The binder covers a patch of strands and loops on a bacterial TfoX N-terminal domain-containing protein. Methionines and aromatic rings make much of this surface greasy, with positively charged side chains alongside them.

The target sequence: MPDHPTDLFHDVATTALTQPGVATGTMMGFPCLRVGGAFFASCDHRTGDLIVKLPRHRVEQLIDAGRGKPFAPAGRTFREWVLIDDRDEARWVGLIDEARRFVSGQS

The starting design, a 69-residue minibinder with three helices: MSVEELIRILKEIPRKYPGKPSPEFVEEMRRLLRVIEEAAARSEDEAERQRKLDLAMMVAMYIEHYLNQ

A model of the two together, with the target as the first chain:
């Protein structure tokens, strides 16, 4: 079977899709997850890295611990998004659920 | 400009510009990024503002993709 860089994202997204109001989709060619119309996870379709939306303090905590990287596409830093470049499936499931809960609480 | 209008616009961009982008296209995308950020700043509803900022993030990812090709 051919492997695509986004395969792990799509695999772990199936867990998030069991939650009420969660939908998968594509925005500008990037796979994404939304809840209540708000994005909470996406994937760099070139590298396969996970990108999740978390509160600023949580993003900072992950970066300080060496567990995530600043997300700054086109030189533009997004402080409530963090890049996750490991391939730990269980960790990704947990982070995506944390992001879902965060974004669900923003409405 | 509403989140729904912005989503509609953004969904058409990869279809309208399927080839390698020109410098003019990248400049247009940077202008769109500024328009979205300004629309977010004018939003009175925090949830609406955050949705618009997330769309700005998707445009920035799109620009990054083409700059690194």
């Amino acid at each position: 079977m051919p492997d695509h860089p986004t395969d792990l994202f799509h695999d772990v997204a199936t867990t998030a899709l069991t939650q009420p109001g969660v939908a998968t989709g594509t925005m500008m060619g990037f796979p994404c997850l939304r809840v209540g119309g708000a994005f909470f996870a996406s994937c760099d379709h070139r590298t396969g890295d996970l990108i999740v939306k978390l509160p600023r303090h949580r993003v900072e905590q992950l970066i300080d611990a060496g567990r995530g990287k600043p997300f700054a596409p086109a030189g533009r830093t997004f402080r409530e998004w963090v890049l996750i470049d490991d391939r730990d499936e269980a960790r990704w499931v947990g982070l995506i659920d944390e992001a879902r809960r965060f974004v669900s609480g923003q409405s | 400009m509403s989140v729904e209008e912005l989503i509609r616009i953004l969904k058409e961009i990869p279809r309208k510009y399927p080839g390698k982008p020109s410098p003019e296209f990248v400049e247009e995308m940077r202008r769109l990024l500024r328009v979205i950020e300004e629309a977010a700043a004018r939003s009175e509803d925090e949830a609406e503002r955050q949705r618009k900022l997330d769309l700005a993030m998707m445009v920035a990812m799109y620009i990054e993709h083409y700059l690194n090709q």

Binder helix 1 lies against target M27 and M28, helix 2 reaches target R76, and helix 3 crosses target F30, F39, K53, F71 and W81. All structures and binding outcomes here are computational estimates, and none has been measured. Each candidate makes one or more swaps in the parent sequence, meaning the best design so far.

## Glutamine at 11

What happens when K11Q removes a positive charge from binder helix 1?

Predicted binding stays about the same. Glutamine rests against target M27 as lysine did, suggesting that this contact needs no charge. The starting design remains the parent sequence.

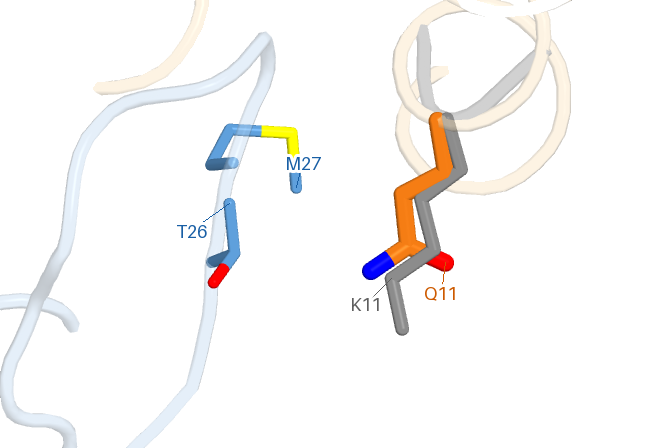
K11Q beside target T26 and M27, with the old side chain gray, the new one orange and target residues blue. Here and below, any dashes link polar atoms that lie close in one sampled model; a bond that most other predictions lack is treated as absent in the text.

## Leucine at 51, glycine at 62

How does helix 3 respond to R51L/Y62G?

The pair leaves predicted binding essentially level and is not kept. Binder R51 only grazed target G37 and A38, whereas leucine settles against target F39. Meanwhile, glycine gives up most of the tyrosine's contact with target M28 and F30. A gain and a loss may be cancelling.

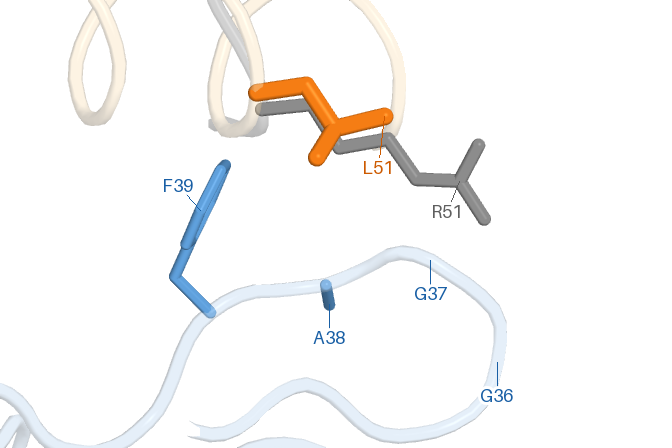
R51L near target G37, A38 and F39.

## Leucine at 11

What about K11L, which puts a hydrophobic side chain near target M27?

This swap is predicted to diminish binding. Leucine makes no lasting target contact, and binder L10, I13 and L55 lose touch with target M27, M28 and F39, respectively. Perhaps its shorter, branched shape cannot lie along the methionine as lysine and glutamine do.

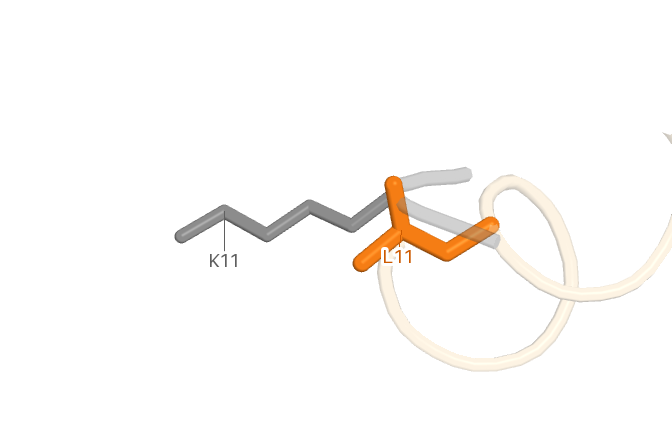
K11L, with the old binder laid onto the new pose.

## Glutamate at 30

Does reversing a charge on helix 2 with R30E matter?

No real change in binding is predicted. Binder R30 skimmed target A74, while the glutamate forms a salt bridge with target R76. Binder E37 already pairs with that arginine in the parent sequence, so another acid may add little. The swap is set aside.

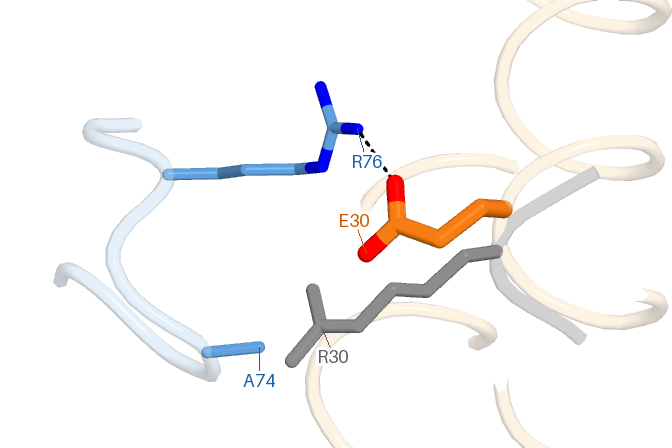
R30E with target A74 and R76.

## Glutamine at 11, leucine at 51

What comes of combining two earlier swaps as K11Q/R51L?

Together they are predicted to boost binding, and this candidate becomes the parent sequence. Binder Q11 keeps the contact with target M27 and now hydrogen bonds to the backbone of target T26 and M28. Binder L51 trades arginine's glancing contacts for the ring of target F39, a natural partner for leucine. Binder D54 also gains target F39, and binder L55 gains target M27. Since K11Q alone changed little and R51L is not isolated, the credit belongs to the pair.

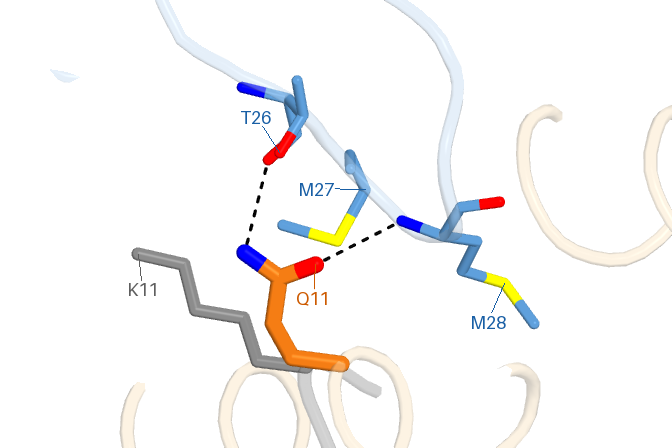
K11Q alongside target T26, M27 and M28.

## Arginine at 37, glutamate at 65

How does the interface take the rearranged charges of E37R/H65E?

The prediction is sharply diminished binding, in a different pose. Binder position 37 loses its salt bridge with target R76 and meets target G29. Binder position 65 leaves target F30, H45 and R46, and its new acid pairs with target R76. The altered charges may pull the binder out of register, though neither swap can be blamed alone.

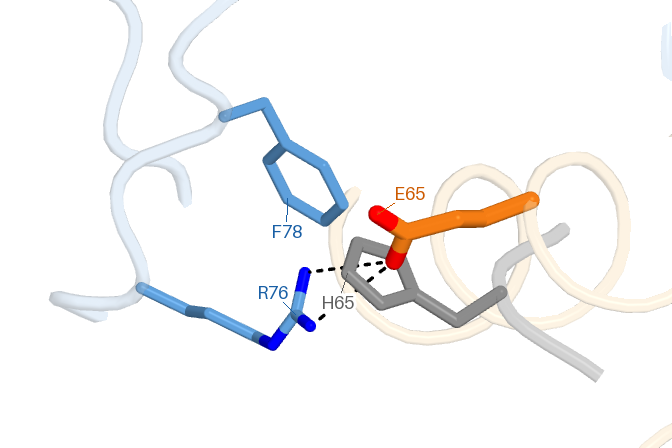
H65E near target R76 and F78, with the old binder laid onto the new pose.

## Tyrosine at 46, glutamate at 51

What does E46Y/L51E do near the start of helix 3?

It is predicted to diminish binding. Binder position 46 goes from no stable contact to a faint one with target Q106. Binder E51 loses the leucine's contact with target F39 and only brushes target G37, while binder Q50 loses its hydrogen bond to target K53. Uncovering the aromatic ring is a plausible cost, although the swaps are not separated.

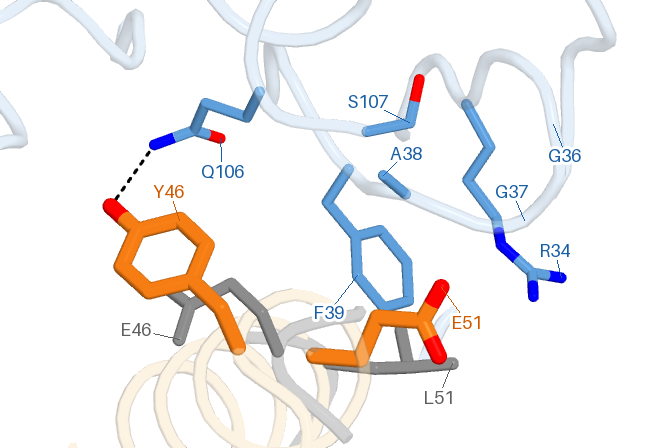
E46Y/L51E with target G37, F39 and Q106 among the surrounding residues.

## Glutamine at 54, isoleucine at 58

And D54Q/M58I, in the middle of helix 3?

Binding is predicted to diminish greatly. Binder D54 made a salt bridge with target K53 and a hydrogen bond to target W81. Neutral glutamine makes neither, bonding instead to the backbone of target F39. Isoleucine keeps target M27 but exchanges target F39 for M28, and binder Q11 loses its bond to target T26. Both the missing charge and the changed shape could contribute.

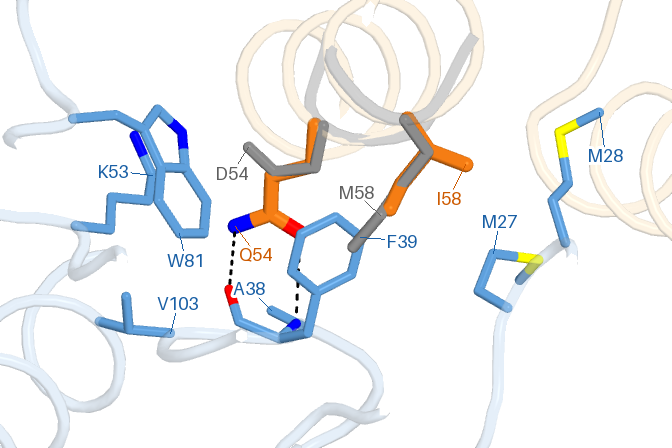
D54Q/M58I among target M27, M28, F39, K53 and W81.

## Isoleucine at 51, phenylalanine at 53

What follows when L51I/L53F replaces two binder leucines with other hydrophobic residues?

Predicted binding holds steady, and the parent sequence stays. Binder I51 still covers target F39 and adds target G37 and A38, so either branched side chain seems acceptable. At binder position 53, phenylalanine only grazes target F78, as leucine did.

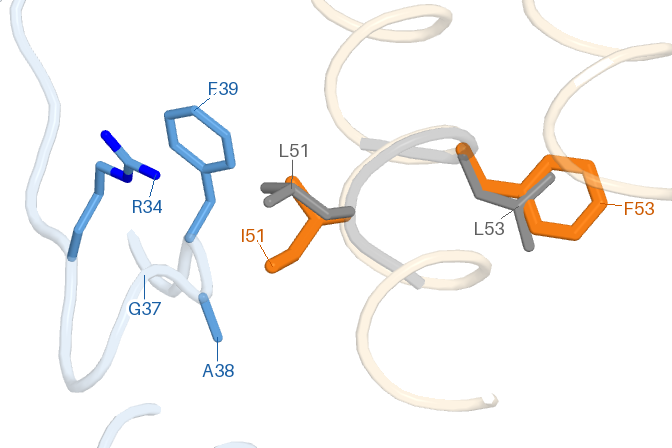
L51I/L53F with target R34, G37, A38 and F39.

## Asparagine at 46, tryptophan at 54

How does E46N/D54W fare, with two binder acids replaced?

Diminished binding is the prediction. Asparagine comes faintly within reach of target Q106, where glutamate had no lasting contact. Tryptophan lies against target C32, F39, S42 and W81, but gives up the salt bridge to target K53 and the hydrogen bond to target W81. Both candidates lacking binder D54 lose ground, suggesting that these polar links matter, although each carries another swap.

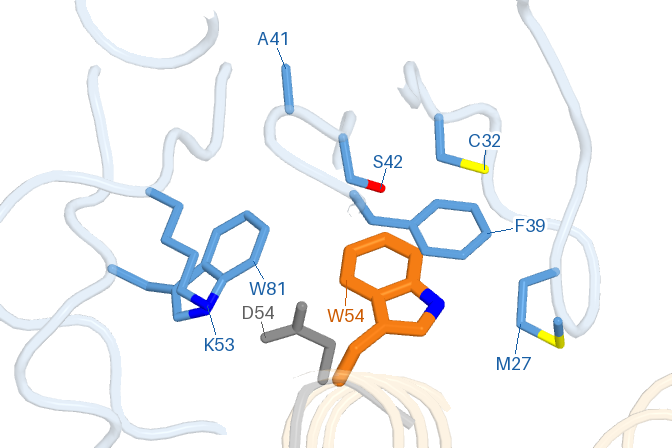
D54W among target C32, F39, S42, K53 and W81.

## Phenylalanine at 58

What if M58F puts a ring in the middle of helix 3?

The swap is predicted to boost binding, and it joins K11Q/R51L in the parent sequence. Methionine touched target M27 and F39, and phenylalanine keeps these while reaching target F30 and S42. A broad, rigid ring probably fills this aromatic hollow more fully. The gain comes even though binder H65 loses its contact with target H45 and its hydrogen bond to target R46.

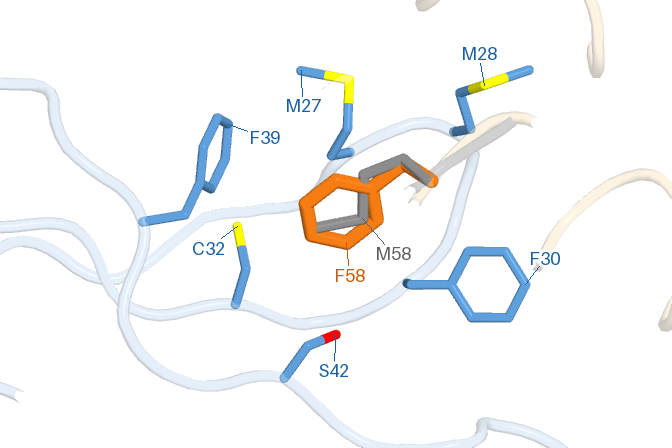
M58F among target M27, F30, F39 and S42.

## Histidine at 29

Binder M29, on helix 2, has no stable target contact, so what should we expect from M29H?

It is predicted to diminish binding severely. Histidine just brushes target M28, and binder L10 and V59 actually gain contacts, so the interface does not explain the result. One possibility is that the methionine supports the binder's own fold.

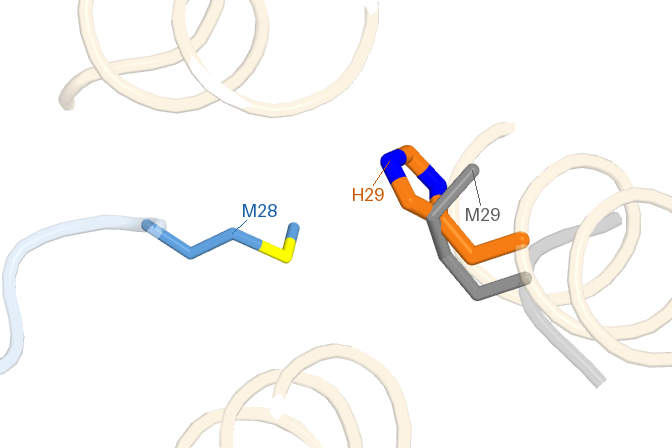
M29H near target M28.

## Glutamate at 53, arginine at 65

What is the effect of adding charges to helix 3 with L53E/H65R?

Binding is expected to stay much as it was, and neither swap is kept. Binder position 53 still only skims target F78. Binder position 65 shifts from target F30 to H45, and binder M57 gains target I51. These look like roughly even exchanges.

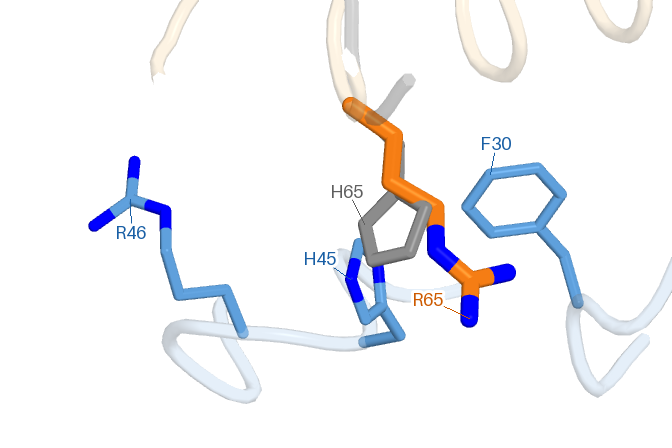
H65R with target F30, H45 and R46.

## Threonine at 58, tyrosine at 61

Suppose F58T/M61Y moves the aromatic ring one turn along helix 3: what then?

Predicted binding diminishes steeply. Of the phenylalanine's partners, threonine retains only target M27. Tyrosine keeps the methionine's contacts with target F30, I51, F71 and P73 and adds a hydrogen bond to the backbone of target D44, while binder Q11 loses its backbone bonds. The emptied hollow is a likely cause, though this pair cannot establish it.

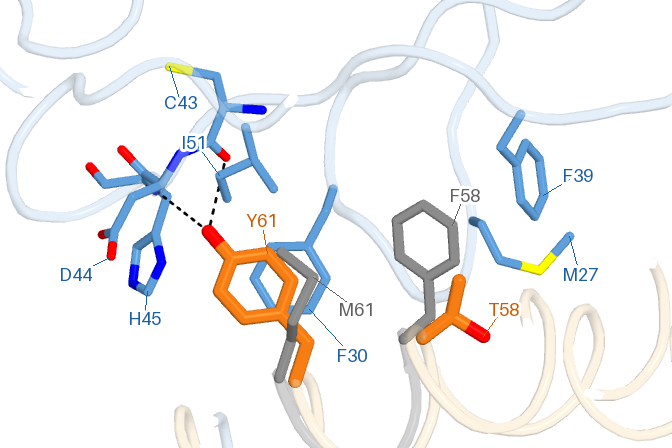
F58T/M61Y among target M27, F30, F39, D44 and I51.

## Aspartate at 37, leucine at 58

What results from E37D/F58L, which shrinks an acid and a hydrophobic residue?

This candidate is predicted to diminish binding. Aspartate preserves the salt bridge with target R76. Leucine keeps target M27, F30 and F39 but misses target S42, while binder Q11 loses its bond to target M28 and binder M61 leaves target P73. Leucine may underfill the hollow, though a cost from the shorter acid cannot be excluded.

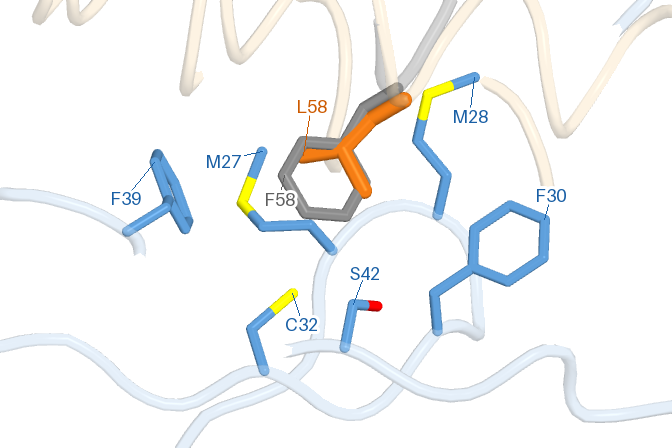
F58L among target M27, F30, F39 and S42.

## Glutamate at 53

What does L53E do by itself?

It makes little difference to predicted binding and is not carried forward. Like leucine, glutamate hardly meets target F78, and elsewhere binder H65 gains target R46. This helix 3 position seems too peripheral for its chemistry to matter much.

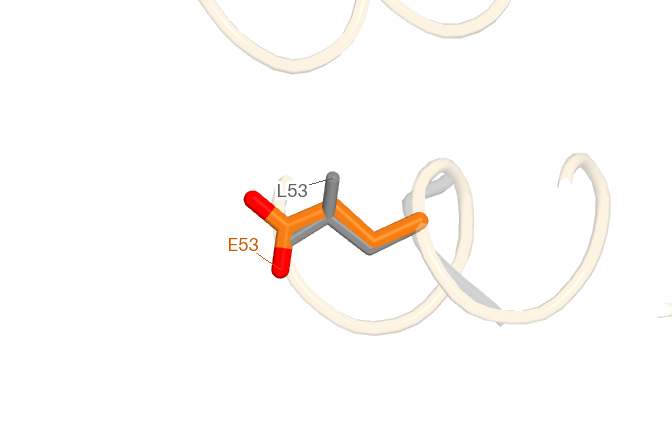
A close-up of L53E on the binder.

## Glutamine at 58

How does the target receive a polar side chain with F58Q?

The swap is predicted to diminish binding markedly. Glutamine keeps target M27 but loses target F30, F39 and S42. Helix 1 is affected too, as binder I7 and Q11 slip off target M27. This single swap supports the inference that the hollow favors a large nonpolar occupant, which may also steady neighboring contacts.

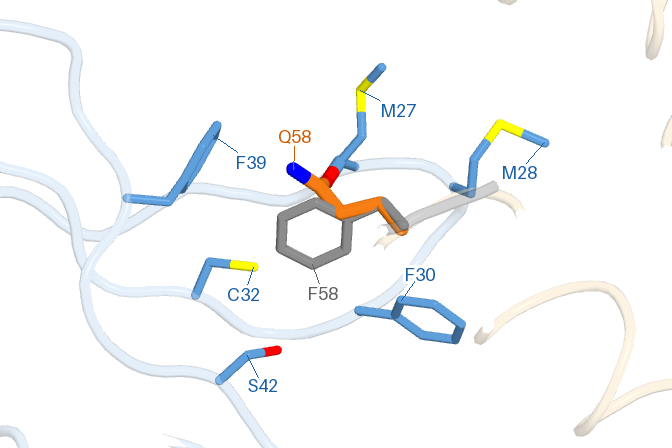
F58Q among target M27, F30, F39 and S42.

## Phenylalanine at 6

Does extra bulk on helix 1, through L6F, change anything?

Predicted binding is practically unchanged, so the parent sequence stands. Neither side chain makes lasting contact with the target, which probably explains the tolerance. Elsewhere, binder L10 gains target M27 while binder H65 loses target F30.

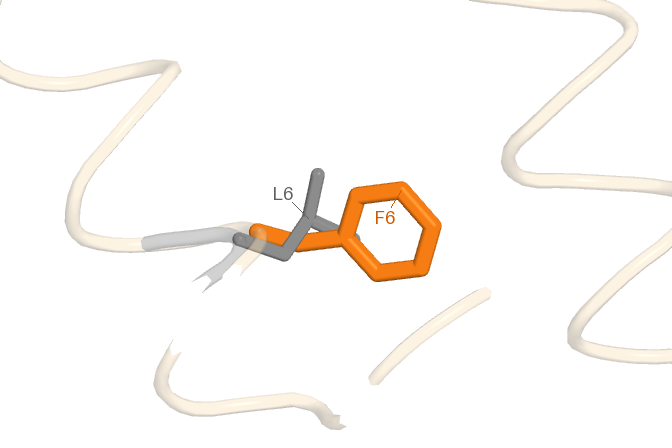
A close-up of L6F on the binder.

## What this target wants

The best design overall carries K11Q/R51L/M58F and is predicted to bind better than the start: MSVEELIRILQEIPRKYPGKPSPEFVEEMRRLLRVIEEAAARSEDEAERQLKLDLAMFVAMYIEHYLNQ

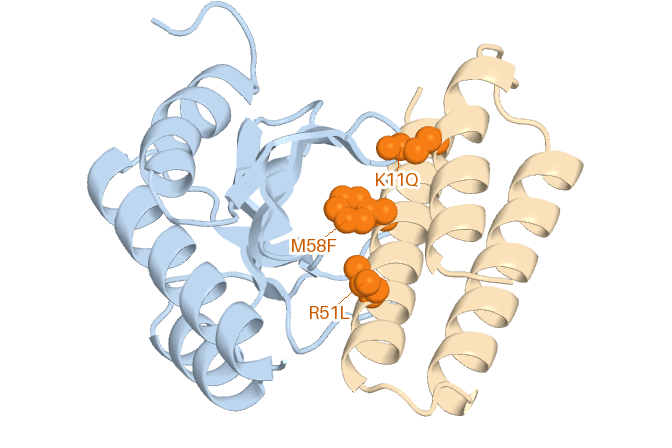
The whole final complex, with the target pale blue, the binder pale orange and the K11Q/R51L/M58F side chains as orange spheres.

The predictions favor a hydrophobic face on helix 3, centered on phenylalanine at binder position 58 against target M27, F30, F39 and S42. Leucine or isoleucine at binder position 51 covers target F39, accompanied by glutamine at binder position 11 bonding to the backbone of target T26 and M28. Binder M57 and M61 extend the greasy face over target F71, though neither is tested alone.

The favored designs also keep acids opposite the target's positive charges: binder D54 at target K53, and binder E37 at target R76. That evidence comes from paired swaps and is less certain. Binder positions 6, 30 and 53 appear tolerant.

The predictions argue against smaller or polar residues at binder position 58, leucine at 11 and histidine at 29. More tentatively, they disfavor glutamate at binder position 51, losing the acid at 54, and combining arginine at 37 with glutamate at 65.